# Shaping a minibinder against a lipoyl-binding domain

The target is a lipoyl-binding domain-containing protein from Bacillota.

Target sequence: MIKYSENGLWIKQEDNRYTVGISPKGQDDIGDVSFVELFNQENLTIEDSFMSVEAAKAVTEFVSPLSGKVVAWHTELEDNPEMLNQVDTAVNWIYTLEEVDEAAFASLLDKDLPIVCEKKEGCEN

Starting minibinder: GPLPANVERARVRLFRDPDGRRMVKVSLRYRSRDDGEFRNKRVVLPMRDGEWQEITLPDGQRLAVFTDAPADAPWNNTPVDFELERLN

A model of the two together, with the target as the first chain:
């Protein structure tokens, strides 16, 4: 099952694990990524900053949509920040949580926020 | 401080490893001498108070980093000021 946050993240549930990555809306908001810092917390609370990104359209920090215990970080992102621009969720993932409140996950968005598209079938920014 | 000409971006953060040891994470965006393209590199070092520490990049470029930890630093991914110098 996949859900979305308002700040441009996807969240994929697989059993008791919740993987978080950057959504198409999140990618569109920031553009091409050149610098990433992961904060490597062992635990996160909702609204904790977990990552700093420098990108073509934005310099910003992402905050966690869920609380839980961090069981994995995608540390390759700091050496290869452009992975955040890929469409494949196996590539653009950031961290995985356990011990997540299921009600909190259930309250997340069912669909990603729309990207404003002024042309044909493709989107341009 | 000013960055060396081969370094476009750098950040230094203080943290503790799982054993409680004080560590320094240096995050760099540098120009590779191999092809002139920008590359990113994360380096983790032990904290050494009052000492410069060397970093060797994948292309053989060498840097030295120096940082001061504030006395009340929480060591939980704390950003800090630093000096960075090119050695070669």
């Amino acid at each position: 099952m996949i859900k979305y946050s308002e700040n441009g993240l996807w969240i994929k549930q697989e059993d008791n694990r919740y993987t978080v990555g950057i959504s198409p809306k999140g990618q569109d908001d920031i553009g091409d990524v050149s610098f990433v810092e992961l904060f490597n917390q062992e635990n996160l609370t909702i609204e904790d900053s977990f990552m700093s990104v420098e990108a073509a359209k934005a310099v910003t920090e992402f905050v966690s949509p869920l609380s839980g215990k961090v069981v994995a970080w995608h540390t390759e992102l700091e050496d290869n920040p452009e992975m955040l621009n890929q469409v494949d969720t196996a590539v653009n993932w950031i961290y995985t949580l356990e011990e997540v409140d299921e009600a909190a996950f259930a309250s997340l968005l069912d669909k990603d926020l729309p990207i404003v598209c002024e042309k044909k079938e493709g989107c341009e920014n | 401080g000013p960055l060396p000409a081969n370094v476009e971006r750098a950040r230094v953060r203080l943290f503790r490893d799982p054993d409680g040891r004080r560590m320094v994470k240096v995050s760099l965006r540098y120009r590779s001498r191999d092809d002139g393209e920008f590359r990113n590199k994360r380096v983790v070092l032990p904290m050494r108070d009052g000492e410069w520490q060397e970093i060797t990049l994948p292309d053989g470029q060498r840097l030295a980093v120096f940082t001061d930890a504030p006395a009340d630093a929480p060591w939980n991914n704390t950003p800090v000021d630093f000096e960075l110098e090119r050695l070669n």

All structures and outcomes here are computed rather than measured, with each effect judged by comparing predicted interfaces.

## Strands facing target F35 and its acidic neighbours

The first variant makes the swaps L28F and K41R, in binder strands 2 and 3, and scores far below the starting design. L28 only grazes target F35, and K41 does the same at target D79. With the larger side chains, the model cannot place the binder reliably. Such faint contacts do not explain the loss, and the starting design remains the current lead.

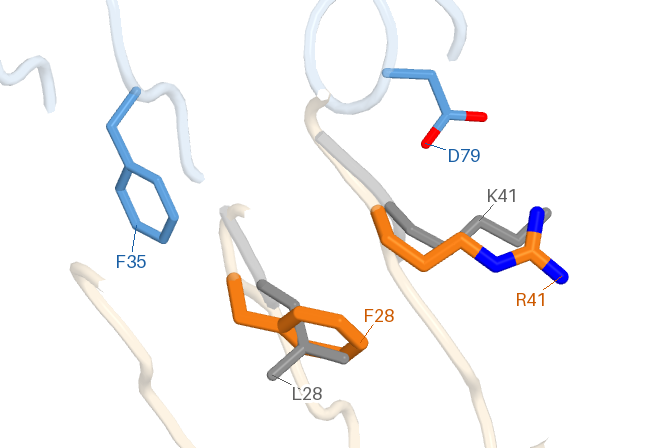
L28F and K41R overlaid on the earlier pose, with old side chains in gray, new ones in orange, and target F35 and D79 in blue. Dashes in these pictures mark polar contacts in a single prediction; the discussion ignores those that don't recur across predictions.

With S27I in strand 2 and P79R in strand 6, predicted binding is much stronger. Serine 27 rests against target F35 alone, whereas isoleucine also reaches E37 and E78, plausibly filling space between the aromatic ring and the carbon stems of the glutamates. Binder P79 has no lasting contact with the target, but arginine there forms a salt bridge to E37. Binder R11 also gains a bridge to target E54. Better packing and charge pairing may both contribute, and both swaps enter the current lead.

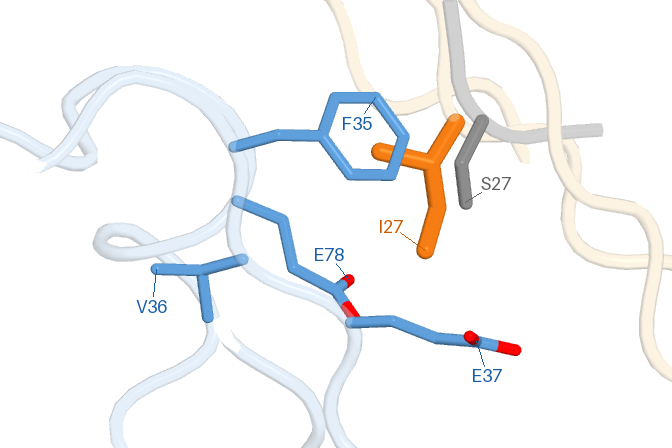
S27I with target F35, V36, E37 and E78.

Pairing R9L in strand 1 with R29F in strand 2 makes the modelled interaction much weaker. In the current lead, both arginines lie against target F35. R9 also forms a salt bridge with target E54, and R29 hydrogen-bonds to the backbone of target S34. Leucine and phenylalanine could suit an aromatic neighbour, but neither side chain can supply those polar links, which may be why no dependable pose emerges. Both swaps are dropped.

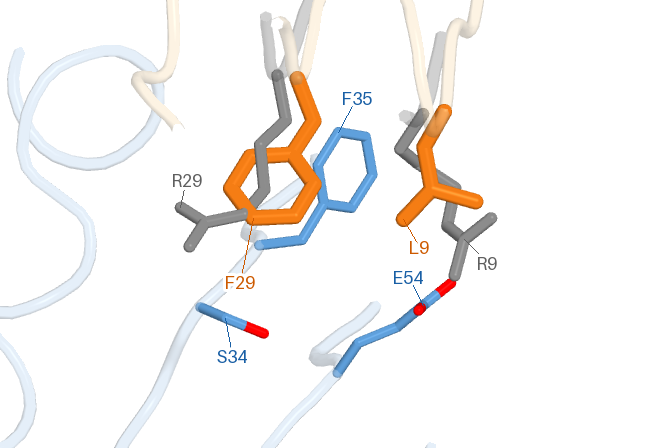
R9L and R29F with target S34, F35 and E54.

## Along the target's strand and the loop after it

A variant carrying K25W in strand 2 and N77V in strand 6 scores far below the current lead. Binder K25 pairs with target E78 and hydrogen-bonds to target N40 and the L38 backbone, while binder N77 bonds to the backbone of target F39. After the swaps, the binder sits differently, with tryptophan against target N40 and T75 and valine against Q41. The new packing seems a poor trade for the lysine's polar network, though either swap could be responsible.

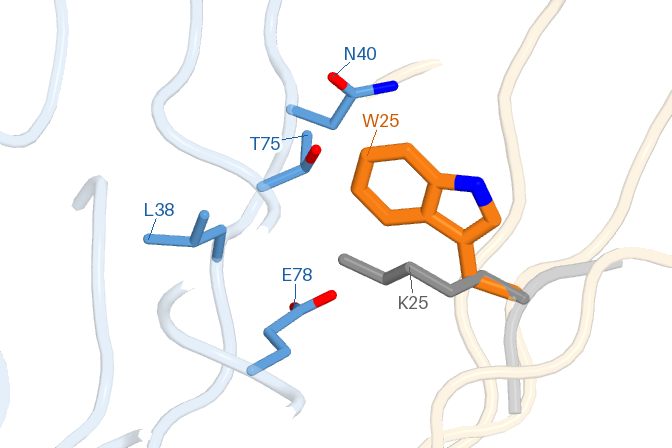
K25W with target L38, N40, T75 and E78.

R13E in binder strand 1 and N40D in binder strand 3 leave the design far less likely to bind, by the model. R13 ordinarily bridges to target E37 and leans on F39. Binder N40 hydrogen-bonds to the backbone of target S34 and sits against D79 and P81. The variant has no trustworthy pose, but repulsion is a reasonable explanation, since each swap puts a negative charge where an acidic target residue would be close.

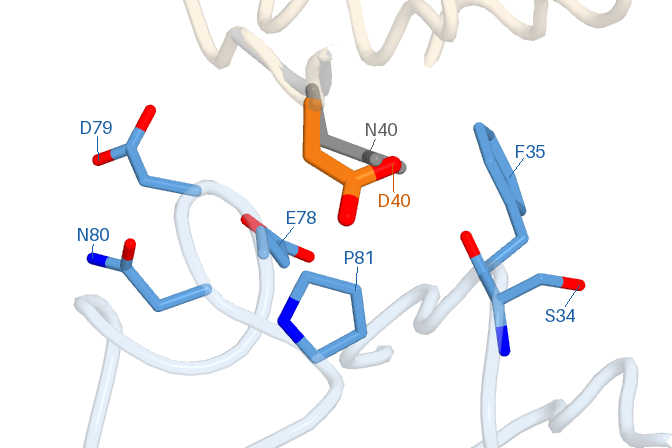
Binder N40D overlaid on the earlier pose, near target S34, F35, E78, D79, N80 and P81.

Predicted binding is much weaker with I27T in strand 2 and K41I in strand 3. Threonine branches like isoleucine but is smaller and more polar, so it probably fills less of the space among target F35, E37 and E78. Binder K41 only brushes target E78 and D79, yet replacing it removes a positive charge near both. The model settles on no clear arrangement, and the current lead keeps I27 and K41.

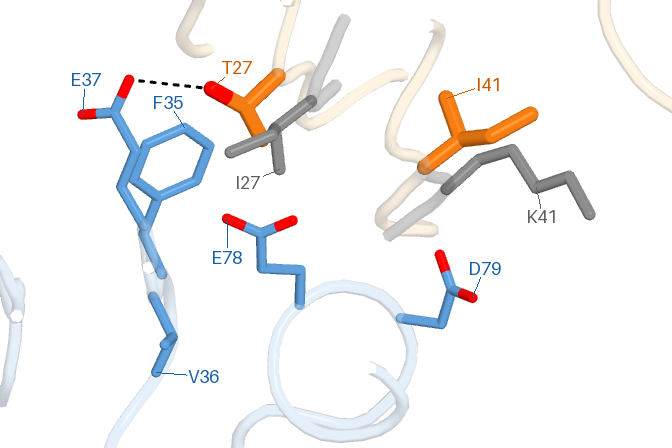
I27T and K41I with target F35, V36, E37, E78 and D79.

Combining E51Q in a binder loop with N77G in strand 6 gives a variant that scores above the current lead. Position 51 has no persistent target contact in either form. Glycine 77 gives up the asparagine's hydrogen bond to the backbone of target F39 and only skims the target loop, while binder F15 now settles against target N40. Removing the side chain may let the surfaces fit better, and losing a negative charge may suit this acidic target. Both swaps are carried forward.

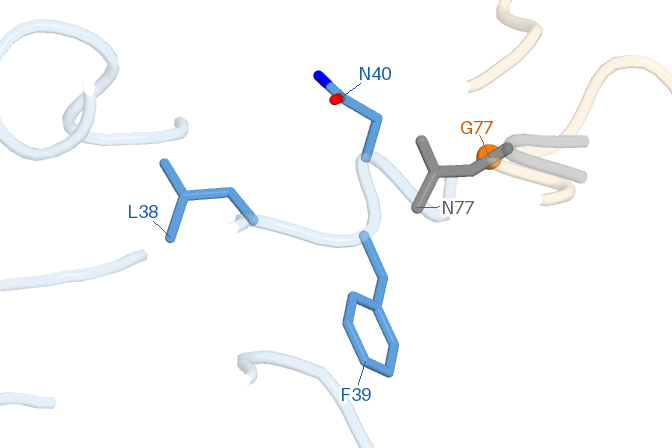
N77G with target L38, F39 and N40.

## The binder's arginines and the surrounding scaffold

The modelled interaction gets weaker with R11I in strand 1 and R42S in strand 3. Isoleucine 11 still touches target F35 and E37 but loses the salt bridges to E37 and E54. Serine 42 trades a salt bridge with target E78 for a hydrogen bond and no longer reaches T75, although its backbone bond to D79 survives. A new bridge from binder K41 to target D79 apparently does not make up for the missing arginines, and neither swap is kept.

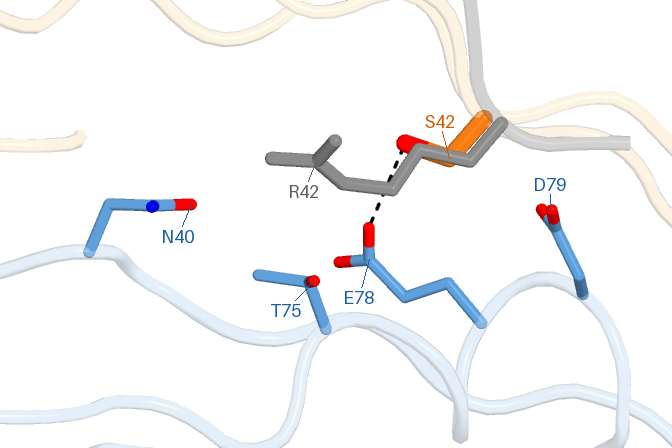
R42S with target N40, T75, E78 and D79.

With L28M in strand 2, Q53L in strand 4 and A73V in a loop, the binder is more likely to bind, by the model. Methionine 28 has the same glancing contact with target F35 as leucine, and positions 53 and 73 make no sustained target contact before or after. The contacts leave the gain unexplained, though an effect on the binder's own fold is possible. All three swaps join the current lead.

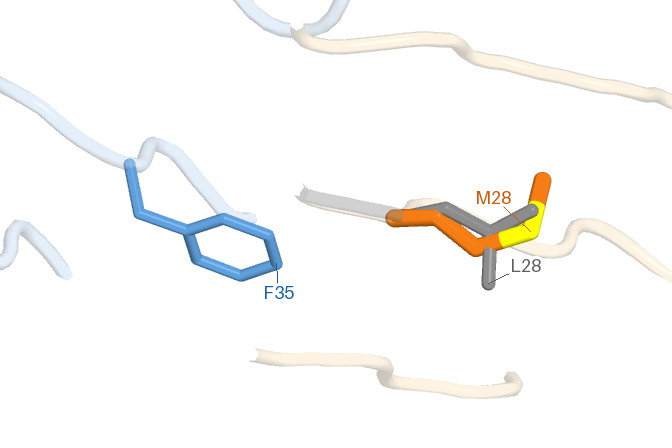
L28M beside target F35.

R9V in strand 1 together with R29Y in strand 2 scores far below the current lead. Valine cannot reproduce the salt bridge from binder R9 to target E54. Tyrosine can donate a hydrogen bond, but its rigid ring may not reach the backbone of target S34 as flexible R29 does. As with R9L and R29F, no reliable pose results, suggesting that at least one of these arginines offers more than a surface for target F35.

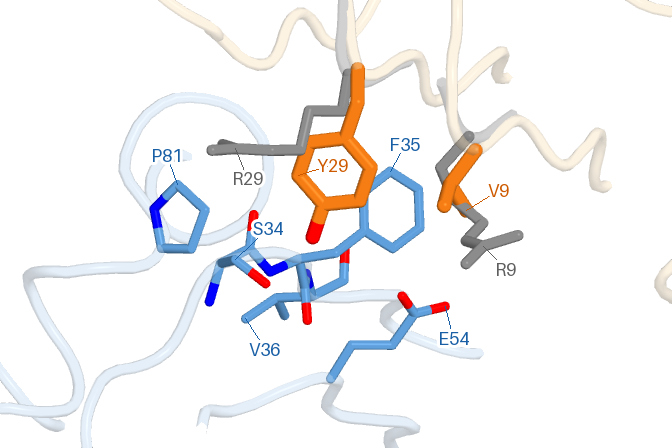
R29Y and R9V overlaid on the earlier pose, near target S34, F35, V36, E54 and P81.

Swapping in R42N on strand 3 and R79H on strand 6 makes predicted binding much weaker. Asparagine 42 adds a hydrogen bond to target D79 but loses the salt bridge to E78 and the contact with T75. Binder H79 touches and hydrogen-bonds to target E37, where arginine forms a salt bridge. Binder K41 again picks up target D79. Even so, largely neutral side chains appear to serve these glutamates less well than charged ones, so both arginines stay.

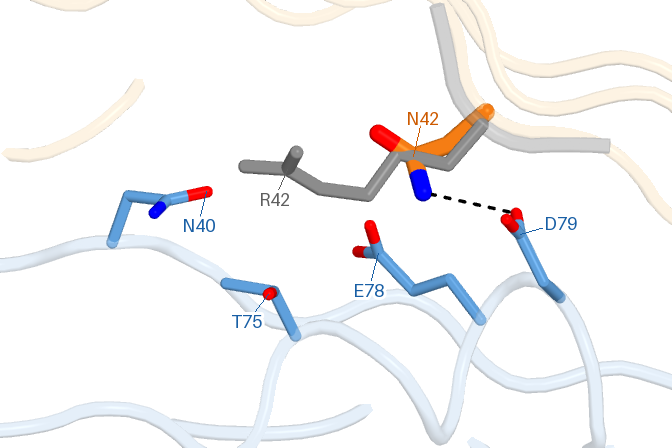
R42N with target N40, T75, E78 and D79.

## The surface around target F35 and E37

A variant with A10Q in strand 1 and I27Q in strand 2 is far less likely to bind, by the model. Position 10 loses only a marginal contact with target F35. Glutamine 27 still meets target F35 and E78 and adds a hydrogen bond to the V36 backbone, but no longer lies against E37. Burying an amide means stripping away its water, a cost that the new bond may not repay. The current lead is unchanged.

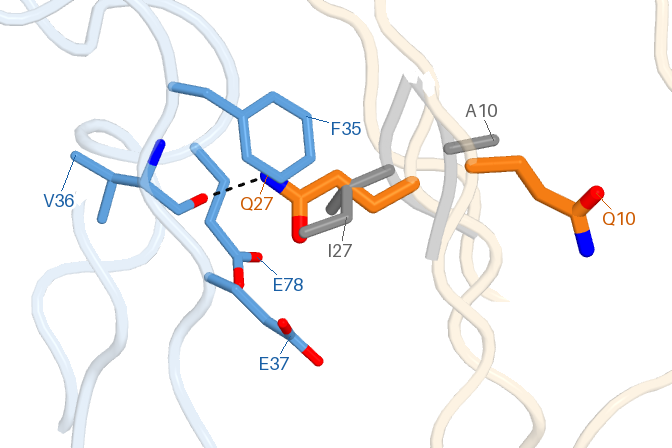
I27Q and A10Q with target F35, V36, E37 and E78.

When R11Q in strand 1 accompanies G77A in strand 6, the modelled interaction gets much weaker. Glutamine 11 preserves the packing against target F35 and E37 without the salt bridges to E37 and E54, much as isoleucine does. Alanine 77, like glycine, hardly meets target F39 and N40. The lost charge is the more visible explanation, although a need for glycine's backbone freedom at position 77 cannot be excluded.

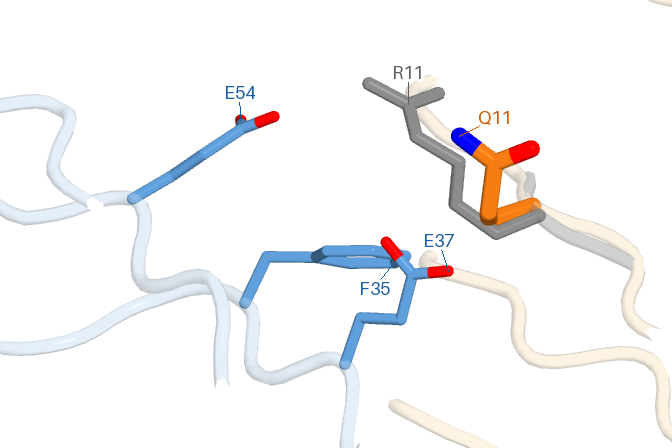
R11Q with target F35, E37 and E54.

I27Y and R29K, both in strand 2, produce a variant that scores far below the current lead. Tyrosine may be too bulky for the space that isoleucine occupies among target F35, E37 and E78. Lysine keeps the charge at position 29 but lacks arginine's flat, branched tip, which may help it lie on target F35 while bonding to the S34 backbone. The binder's placement is too uncertain to distinguish these explanations.

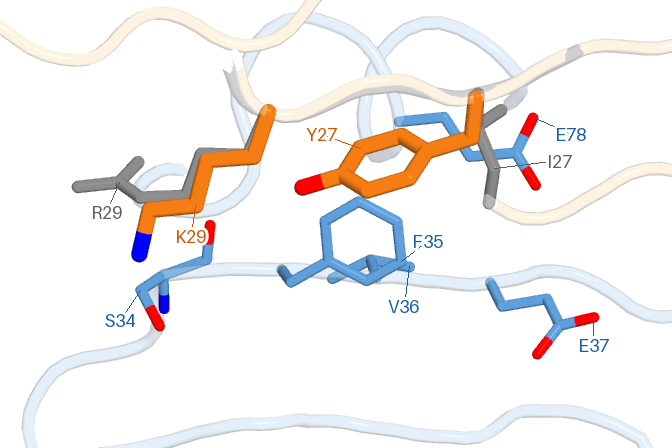
I27Y and R29K overlaid on the earlier pose, near target S34, F35, V36, E37 and E78.

## Target E54 and the helix carrying E78

Predicted binding is weaker with R9H in strand 1 and R42Y in strand 3. Histidine 9 stays against target F35 and E54, but a hydrogen bond replaces the salt bridge. Tyrosine 42 lies along target T75, E78 and D79, hydrogen-bonds to T75 and keeps the backbone bond to D79, while binder K41 gains a bridge to that aspartate. These additions seem not to offset the lost charge pairs with target E54 and E78, and the swaps are set aside.

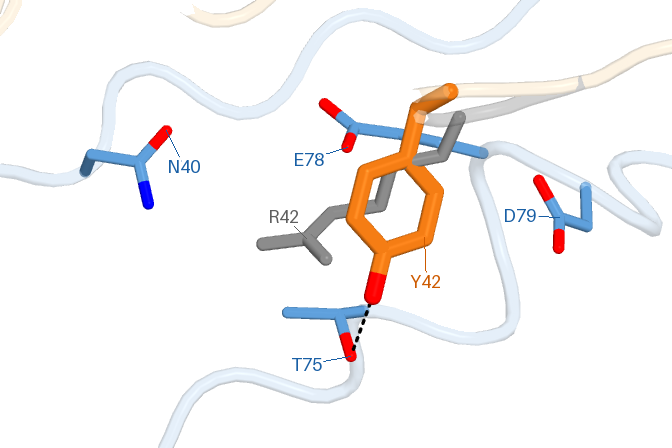
R42Y with target N40, T75, E78 and D79.

R11K in strand 1 and K25L in strand 2 make the design far less likely to bind, by the model. Although still positive, lysine 11 only rests against target F35 and E37, without arginine's salt bridges to E37 and E54. Leucine 25 scarcely reaches target E78, losing both that salt bridge and the hydrogen bonds to target N40 and the L38 backbone. Either swap could account for the drop, but the contacts at position 11 suggest that shape and reach matter alongside charge.

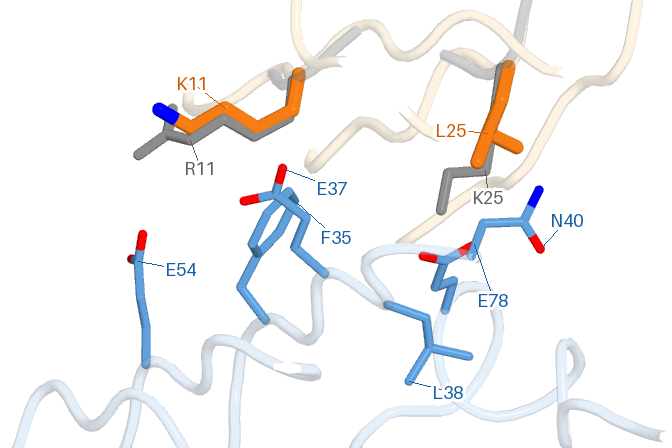
R11K and K25L with target F35, E37, L38, N40, E54 and E78.

## The whole interface

The best design overall carries S27I, L28M, E51Q, Q53L, A73V, N77G and P79R. It scores far above the starting design, and its interface is predicted with confidence.

Final minibinder: GPLPANVERARVRLFRDPDGRRMVKVIMRYRSRDDGEFRNKRVVLPMRDGQWLEITLPDGQRLAVFTDAPADVPWNGTRVDFELERLN

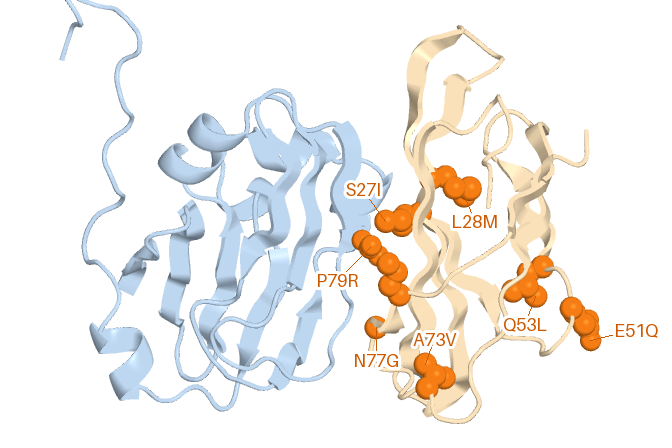
The final complex, with the target in pale blue, the binder in pale orange, and side chains that differ from the start as orange spheres.

The predictions favor a positively charged binder face around a compact hydrophobic residue, I27, which fits against target F35, E37 and E78. Binder R9, R11, R13 and R79 supply the salt bridges to the target's E37 and E54, while binder K25 and R42 pair with target E78. The target's backbone calls for hydrogen-bond donors, with binder R29 and N40 engaging S34 and binder K25 engaging L38. Beside the target loop, the best-scoring designs have glycine at binder position 77.

Because every variant combines swaps, these preferences for individual positions remain inferences. Taken together, the predictions argue against acidic residues facing the target's acids, against polar or bulky aromatic side chains at binder position 27, and against trading the interface's arginines or K25 for neutral residues, even ones that add hydrogen bonds. At binder positions 11 and 29, they favor keeping arginine even over lysine.